Side-chain substitutions in a minibinder against a cyclic nucleotide-binding protein

The target is a cyclic nucleotide-binding domain-containing protein from Actinomycetota: MKRYSADCGGIDMTHEAFLGRVPIFEHCTPDEIESIVRVAQEHSYSAGQLIVTQGTPGQAFYLILSGRVGIERDGSVLGAFGPGDFFGEMSLLDNAPRSATIRAIDDTSCLMLSSWDFRGLLERTPSIAIKLLEVLSRRLRVADERMAR

The starting design is a 64-residue minibinder: SNKEEEFQYLKEEFSKAIPLLRSVLERRKKRREERGEEEESEEARELREKLEYTISRLEEFIKQ

Structure prediction before any mutation:
């Protein structure tokens, strides 16, 4: 085992082990997961804290490591995301406004990538792009079905 | 209603992802051409074709 040793200071790969099980990264090699961890930033938020505000510029991708966040738009609460879910600005346009407000429901930790780092990740590891589309497609189709009821 | 707002939010998020992913495909194509690579591996071709197909089908869904 060259990069991951169970014995060297313990494998506190809480982020790496967790990320390997997240759907958008499930086909990543351990080395690819490690490279994600190296370029990403971890950010923590207290319950009730705003992470992003609707209408403001944003250029970052977020993935929830622990905790839950609420989605608010135009005064309505739309739902929640939990560990393994992602959110954030994916636009190629700089300063594109956020589509919703994301607020921590409880103490929350996120992995954050700049839009440029996230784009580079997708270019290096296209399996992530396929999984991203699958997740977004499912979210949209479920919401469409709810409207049809 | 909240159902309509949820759908519009998700549609906006999805609409933002499409140009990003098309740009990823274009940059990968340019890199192959710059390297003079004549053969794309079978695995890479399958991933590319699946991504292209999925993007096109979902664009059609959004337009409806």
């Amino acid at each position: 085992m060259k990069r991951y040793s169970a014995d060297c200071g313990g494998i506190d790969m809480t982020h790496e082990a967790f990320l390997g099980r997240v759907p958008i990264f499930e086909h990543c090699t351990p080395d690819e997961i490690e490279s994600i961890v190296r370029v990403a930033q971890e950010h923590s938020y207290s319950a009730g804290q705003l992470i992003v505000t609707q209408g403001t510029p944003g250029q970052a991708f977020y993935l929830i490591l622990s905790g839950r966040v609420g989605i608010e738009r135009d005064g309505s609460v739309l739902g929640a995301f939990g560990p393994g879910d992602f959110f954030g600005e994916m636009s190629l346009l700089d300063n594109a406004p956020r589509s919703a407000t994301i607020r921590a429901i409880d103490d929350t930790s996120c992995l954050m990538l700049s839009s440029w780092d996230f784009r580079g990740l997708l270019e290096r590891t296209p399996s992530i792009a396929i999984k991203l589309l699958e997740v977004l497609s499912r979210r949209l189709r479920v919401a469409d079905e709810r409207m049809a009821r | 209603s909240n159902k309509e707002e949820e759908f519009q939010y998700l549609k906006e998020e999805f609409s933002k992802a499409i140009p990003l992913l098309r740009s990823v495909l274009e940059r990968r194509k340019k890199r192959r051409e710059e390297r003079g690579e004549e053969e794309e591996s079978e695995e890479a071709r399958e991933l590319r074709e699946k991504l292209e197909y999925t993007i096109s089908r979902l664009e059609e869904f959004i337009k409806q």

The site combines a helical surface, including target L122, I130, L133, L140 and M147, with strands and loops carrying R73, L78 and S99. The binder's first helix spans both regions, while its second lies along the helical surface. Below, positions up to 64 belong to the binder and higher numbers to the target.

All structures and outcomes here are computed, not measured. Each candidate is made from and compared with the working design, the best so far.

What does F to K at position 7 do? The phenylalanine, in the first helix, rests against target L140, A143, D144 and M147.

Prediction: Computed binding goes down, with no reliable placement of the binder. Lysine probably cannot replace the ring's hydrophobic packing.

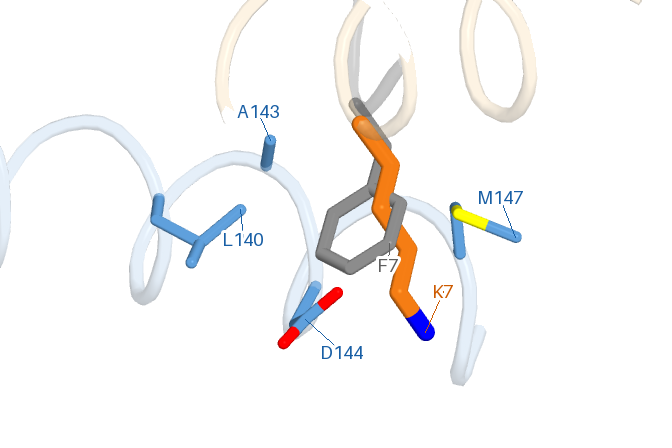
F to K at position 7, with the old side chain gray, the new one orange and target L140, A143, D144 and M147 blue. Throughout, dashed lines are the polar contacts of just the one model drawn; the text counts only contacts that most of the models share.

How does R to V at position 28 fare? The arginine hydrogen-bonds to the backbone of target E123 and touches P126.

Prediction: Predicted affinity is lower, and the complex is uncertain. A likely reason is that valine's short, nonpolar side chain cannot supply that hydrogen bond.

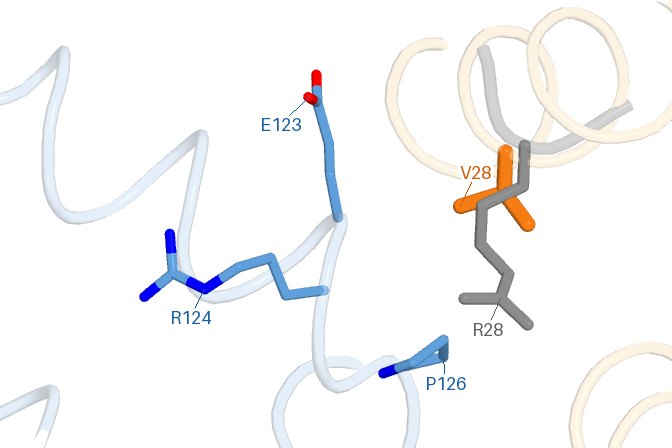
R to V at position 28, beside target E123, R124 and P126.

What about E to D at position 5? The glutamate only grazes target R73, D74 and L78.

Prediction: Computed binding is about the same, so the working design stays. Aspartate hydrogen-bonds to target S76, apparently to little net effect.

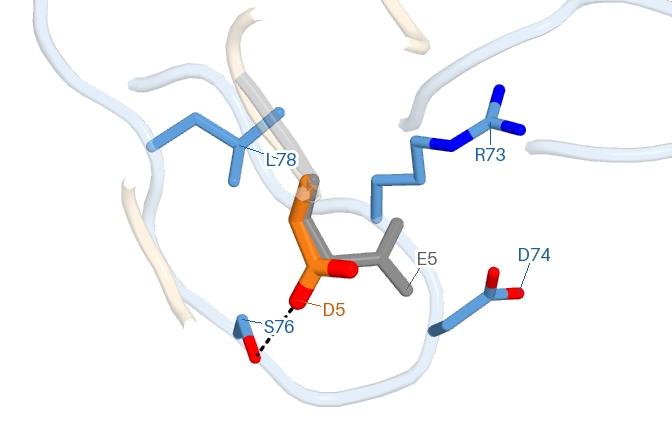
E to D at position 5, near target R73, D74, S76 and L78.

What if F to K at position 7 comes with L to A at position 20? F7 covers the patch around target L140, while L20 nestles among M90, L92, F118, R119 and L122.

Prediction: The candidate comes out behind in the prediction, without a dependable pose. Alanine may leave a cavity, but the lysine is unfavorable alone, so alanine's share is unknown.

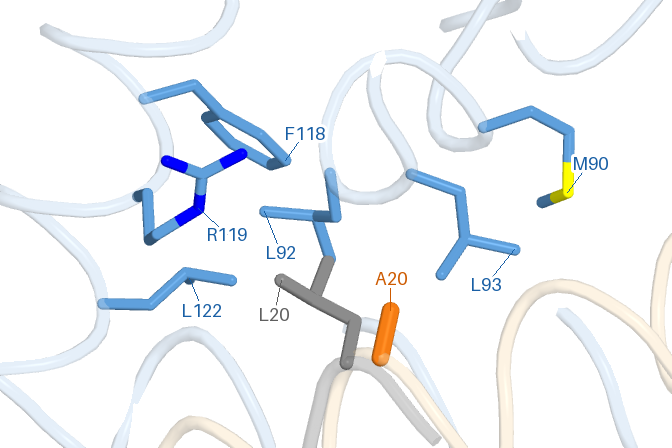
L to A at position 20, among target M90, L92, F118, R119 and L122.

What follows from R to Y at position 27? The arginine forms a salt bridge with target E123 but also lies near the positive R119.

Prediction: Predicted affinity is essentially unchanged, and the substitution is not kept. Tyrosine leans on E123, and relief from charge repulsion may offset the lost bridge.

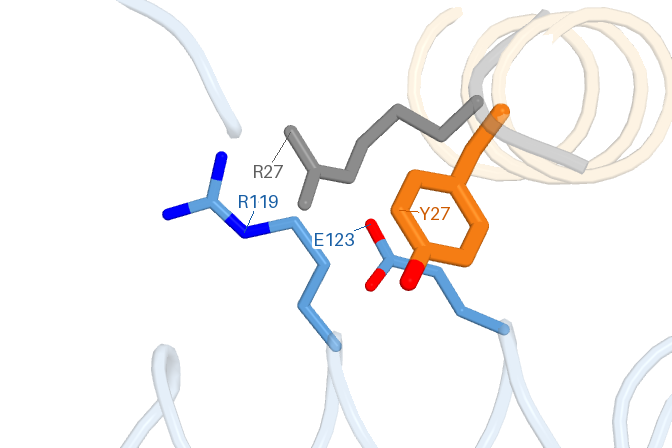
R to Y at position 27, beside target R119 and E123.

How do Y to I at position 9 and R to Q at position 27 fare together? Y9 touches target I71, L78, S99 and A100, and R27 pairs with E123.

Prediction: Computed binding falls, and no convincing complex emerges. Since position 27 tolerates tyrosine, suspicion falls on the missing ring at position 9, though neither substitution is isolated.

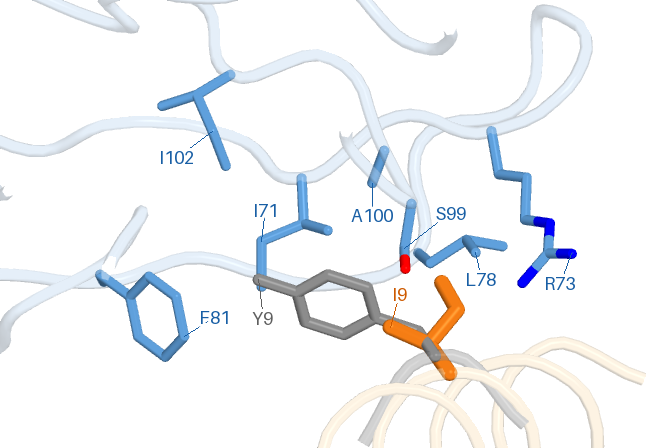
Y to I at position 9, near target I71, L78, S99 and A100.

What happens with F to L at position 7? This puts a smaller hydrophobic group where the ring meets target L140, A143, D144 and M147.

Prediction: Predicted affinity is lower, with the binder's placement unresolved. Hydrophobic character alone seems insufficient here.

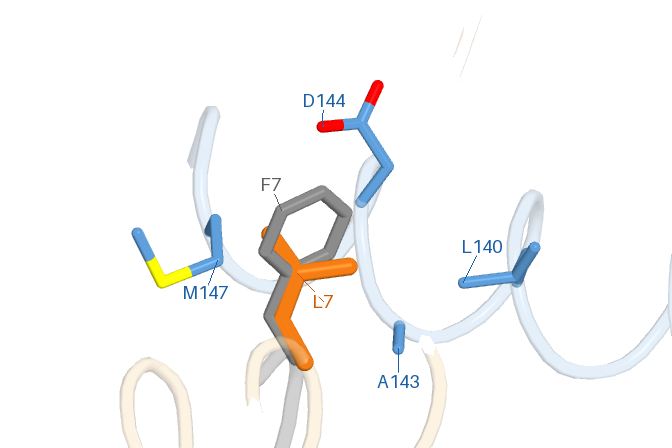
F to L at position 7, facing target L140, A143, D144 and M147.

And Y to H at position 9? A smaller, more polar ring replaces the one lying against target I71, L78, S99 and A100.

Prediction: Histidine comes out behind in the prediction and yields no trustworthy pose. It probably fills this partly hydrophobic pocket less well.

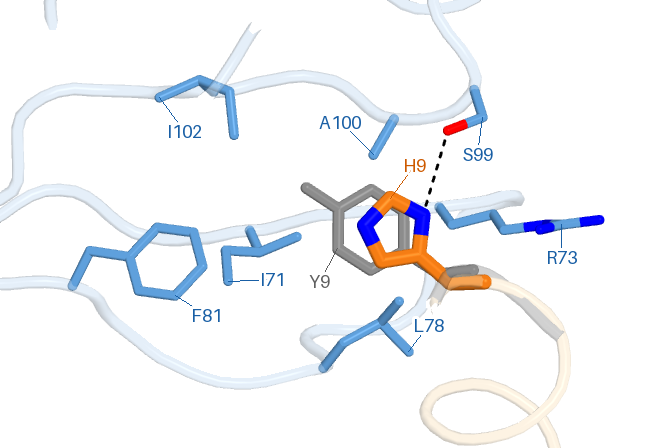
Y to H at position 9, near target I71, L78, S99 and A100.

What comes of F to I at position 7 with L to M at position 51? F7 sits by target L140 and M147, while L51, in the second helix, meets A129, I130 and L133.

Prediction: Computed binding drops, leaving the geometry uncertain. Losing F7 could explain this, so methionine's effect remains open.

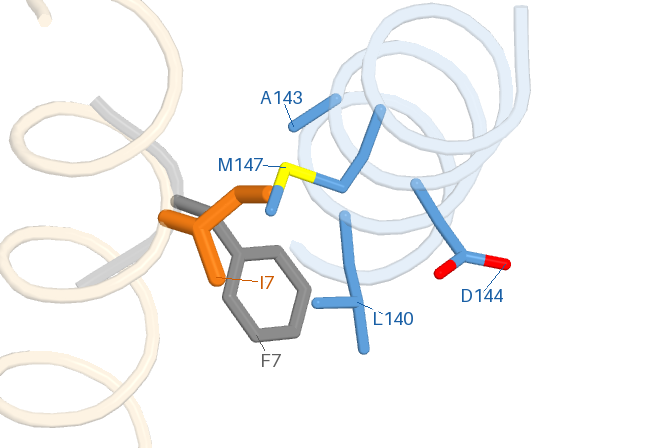
F to I at position 7, facing target L140, A143, D144 and M147.

What about E to Y at position 12 with R to F at position 28? E12 forms a salt bridge with target R73, and R28 bonds to the E123 backbone.

Prediction: Predicted affinity is lower, with no reliable structure to inspect. The loss of either polar interaction could be responsible.

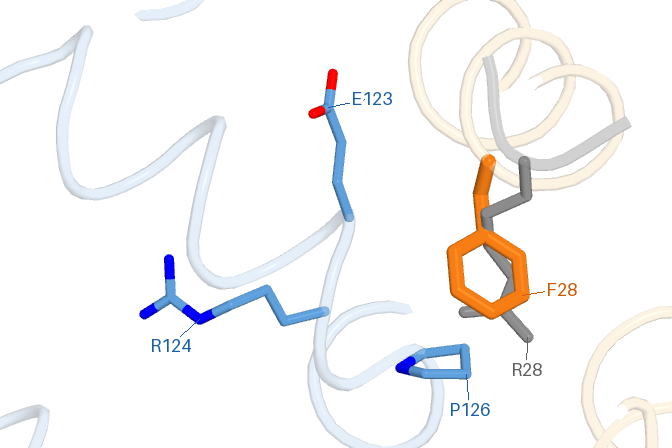
R to F at position 28, beside target E123, R124 and P126.

How do E to I at position 5 and F to R at position 7 fare? E5 skims target R73, D74 and L78, while F7 covers L140, A143, D144 and M147.

Prediction: The pair comes out ahead in the prediction and becomes the working design. I5 packs against R73 and D74, and binder Y9 also reaches R73. R7 retains only M147, and binder L10 loses R139 and L140. Better packing around R73 may outweigh those losses, but the substitutions arrive together and their effects cannot be separated here.

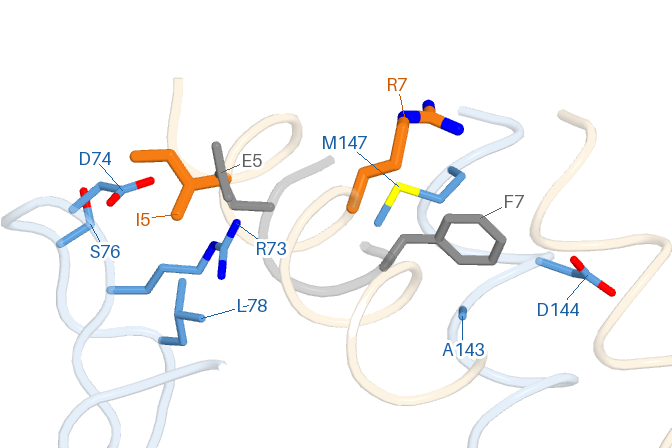
E to I at position 5 and F to R at position 7, with target R73, D74, D144 and M147.

What does I to A at position 5 do? It shortens the side chain resting on target R73 and D74.

Prediction: Computed binding goes down, so I5 stays. Alanine scarcely reaches R73 and L78, and Y9 loses R73, although binder R7 gains a salt bridge with D144. This suggests that isoleucine's bulk contributes.

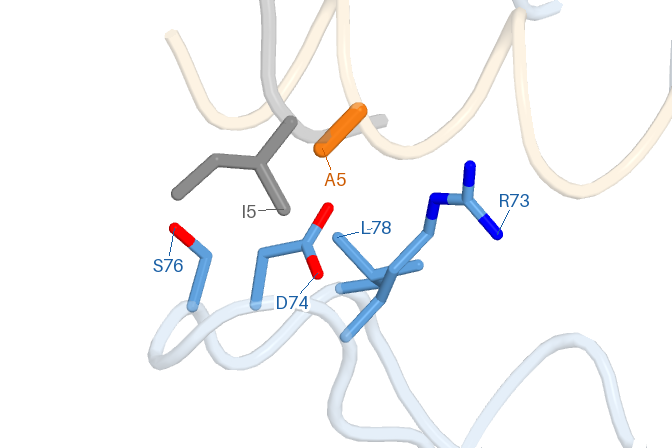
I to A at position 5, near target R73, D74, S76 and L78.

What if Y to L at position 9 accompanies L to I at position 10? Y9 now touches target R73, L78, S99 and A100, and L10 touches A143.

Prediction: Predicted affinity is lower. L9 loses L78, I10 only brushes R139 and A143, and binder I5 loses D74. Looser packing is a plausible cause, and either substitution could contribute.

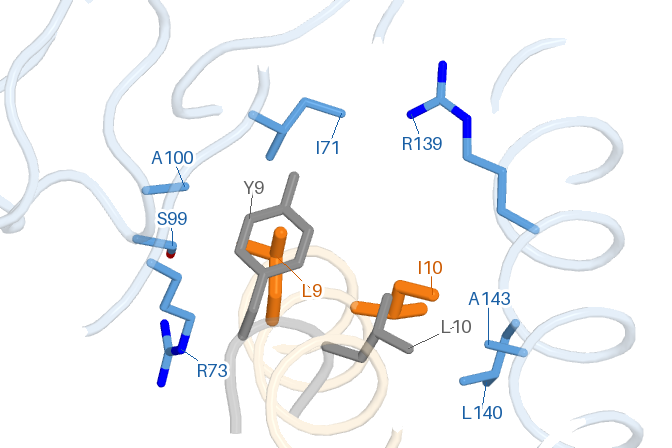
Y to L at position 9 and L to I at position 10, with target R73, S99, A100, R139 and A143.

How about E to D at position 13 with A to G at position 17? Both original residues touch target M90, and E13 hydrogen-bonds to S99 while lying near the negative E89.

Prediction: Computed binding goes down sharply, and the binder has no dependable placement. Aspartate may be too short to reach S99, while glycine removes a methyl group and may destabilize the helix.

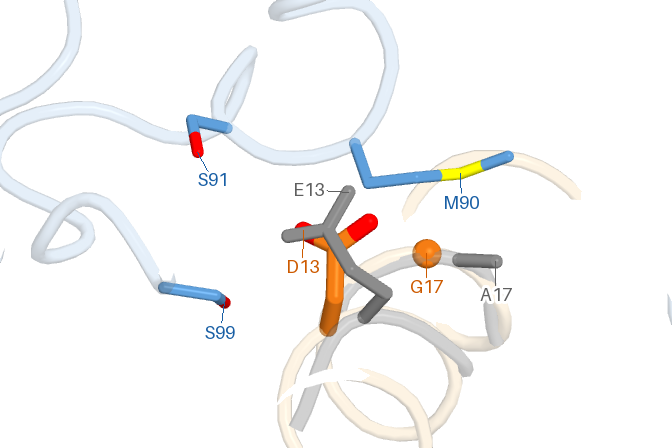
E to D at position 13 and A to G at position 17, laid onto the working design's pose beside target M90, S91 and S99.

What results from L to Y at position 10 with R to G at position 27? L10 contacts target A143, and R27 holds its salt bridge with E123.

Prediction: Predicted affinity is higher, and both substitutions enter the working design. Y10 reaches target F81, R139 and L140, binder K3 and E4 pick up M147, and G27 makes almost no contact. The larger ring plausibly fills spare room, though it is never tested alone.

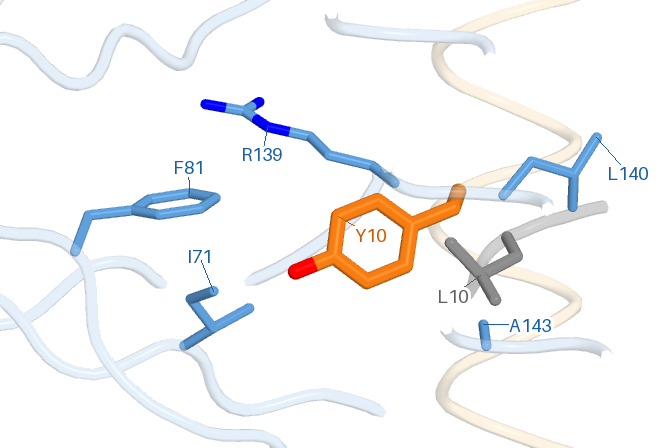
L to Y at position 10, among target I71, F81, R139, L140 and A143.

What do L to M at position 47 and K to R at position 50 change? These second-helix residues touch target P126 and I130, respectively.

Prediction: Computed binding holds roughly level, and neither is carried forward. M47 adds I130 and R50 keeps it, while binder L51 loses A129, perhaps an even trade.

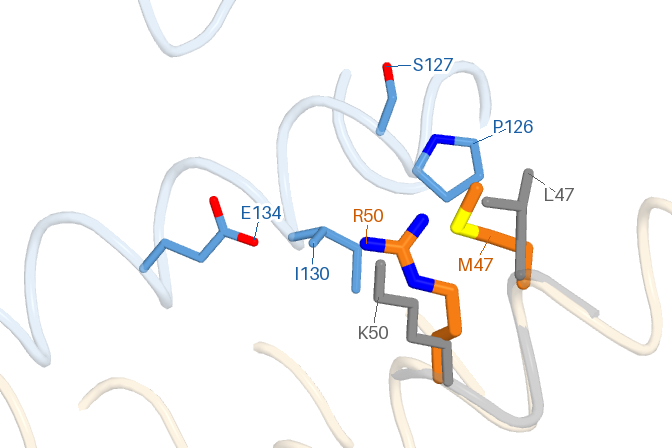
L to M at position 47 and K to R at position 50, near target P126, S127, I130 and E134.

How does L to I at position 51 fare? The leucine now lies against target A129 and I130.

Prediction: The candidate comes out far ahead in the prediction and becomes the working design. I51 meets L133 instead, while in the first helix E6 gains packing with M147, Y10 with A143 and E13 with S99, and some other contacts lapse. Branching closer to the backbone may help the helices settle, but the contacts alone do not explain so large an effect.

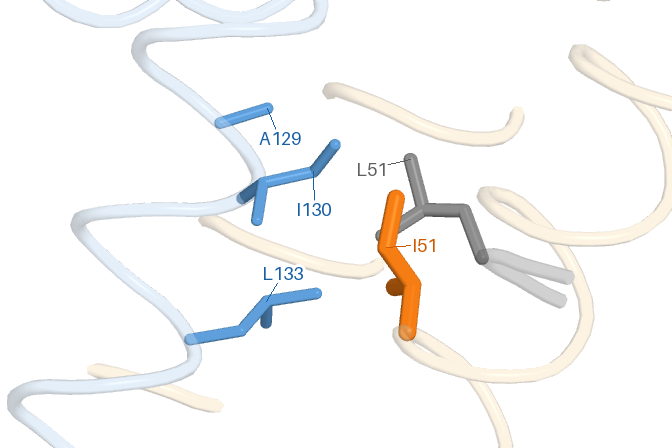
L to I at position 51, beside target A129, I130 and L133.

That candidate is the best overall. It differs from the start by I5, R7, Y10, G27 and I51, and has a confidently modelled interface and far higher predicted affinity.

Its sequence is: SNKEIERQYYKEEFSKAIPLLRSVLEGRKKRREERGEEEESEEARELREKIEYTISRLEEFIKQ

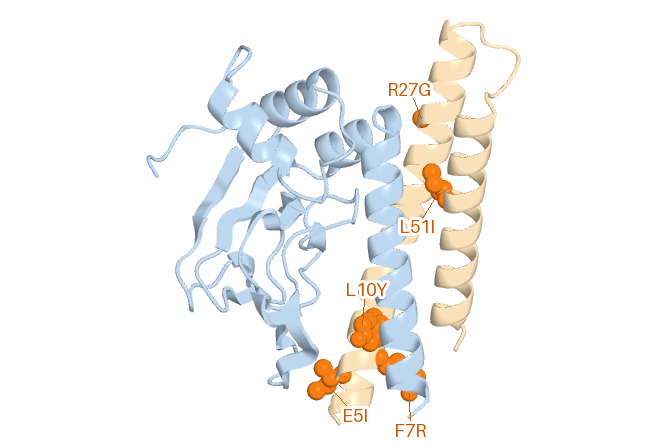
The final complex, with the target pale blue, the binder pale orange and side chains that differ from the start as orange spheres.

For this target, the predictions favor substantial side chains early in the first helix: isoleucine at position 5 against target R73 and D74, and tyrosine at 9 among I71, R73, L78, S99 and A100. Tyrosine at 10, which ends up against A143 and M147, and arginine at 7, against M147, are each supported only as part of a pair. Along the hydrophobic helical surface, isoleucine at 51 against L133 has the clearest support. Binder F14, L20, L21, L58 and F61 also pack there, though none is tested alone.

The predictions also favor keeping long polar side chains that reach their partners, notably R28 for the E123 backbone and, less directly, E12 for R73 and E13 for S99. Position 27 appears able to do without its salt bridge. They argue against shrinking positions 5 or 9, putting a nonpolar residue at 28, simply swapping F7 for lysine or leucine, and especially shortening E13 and A17 together.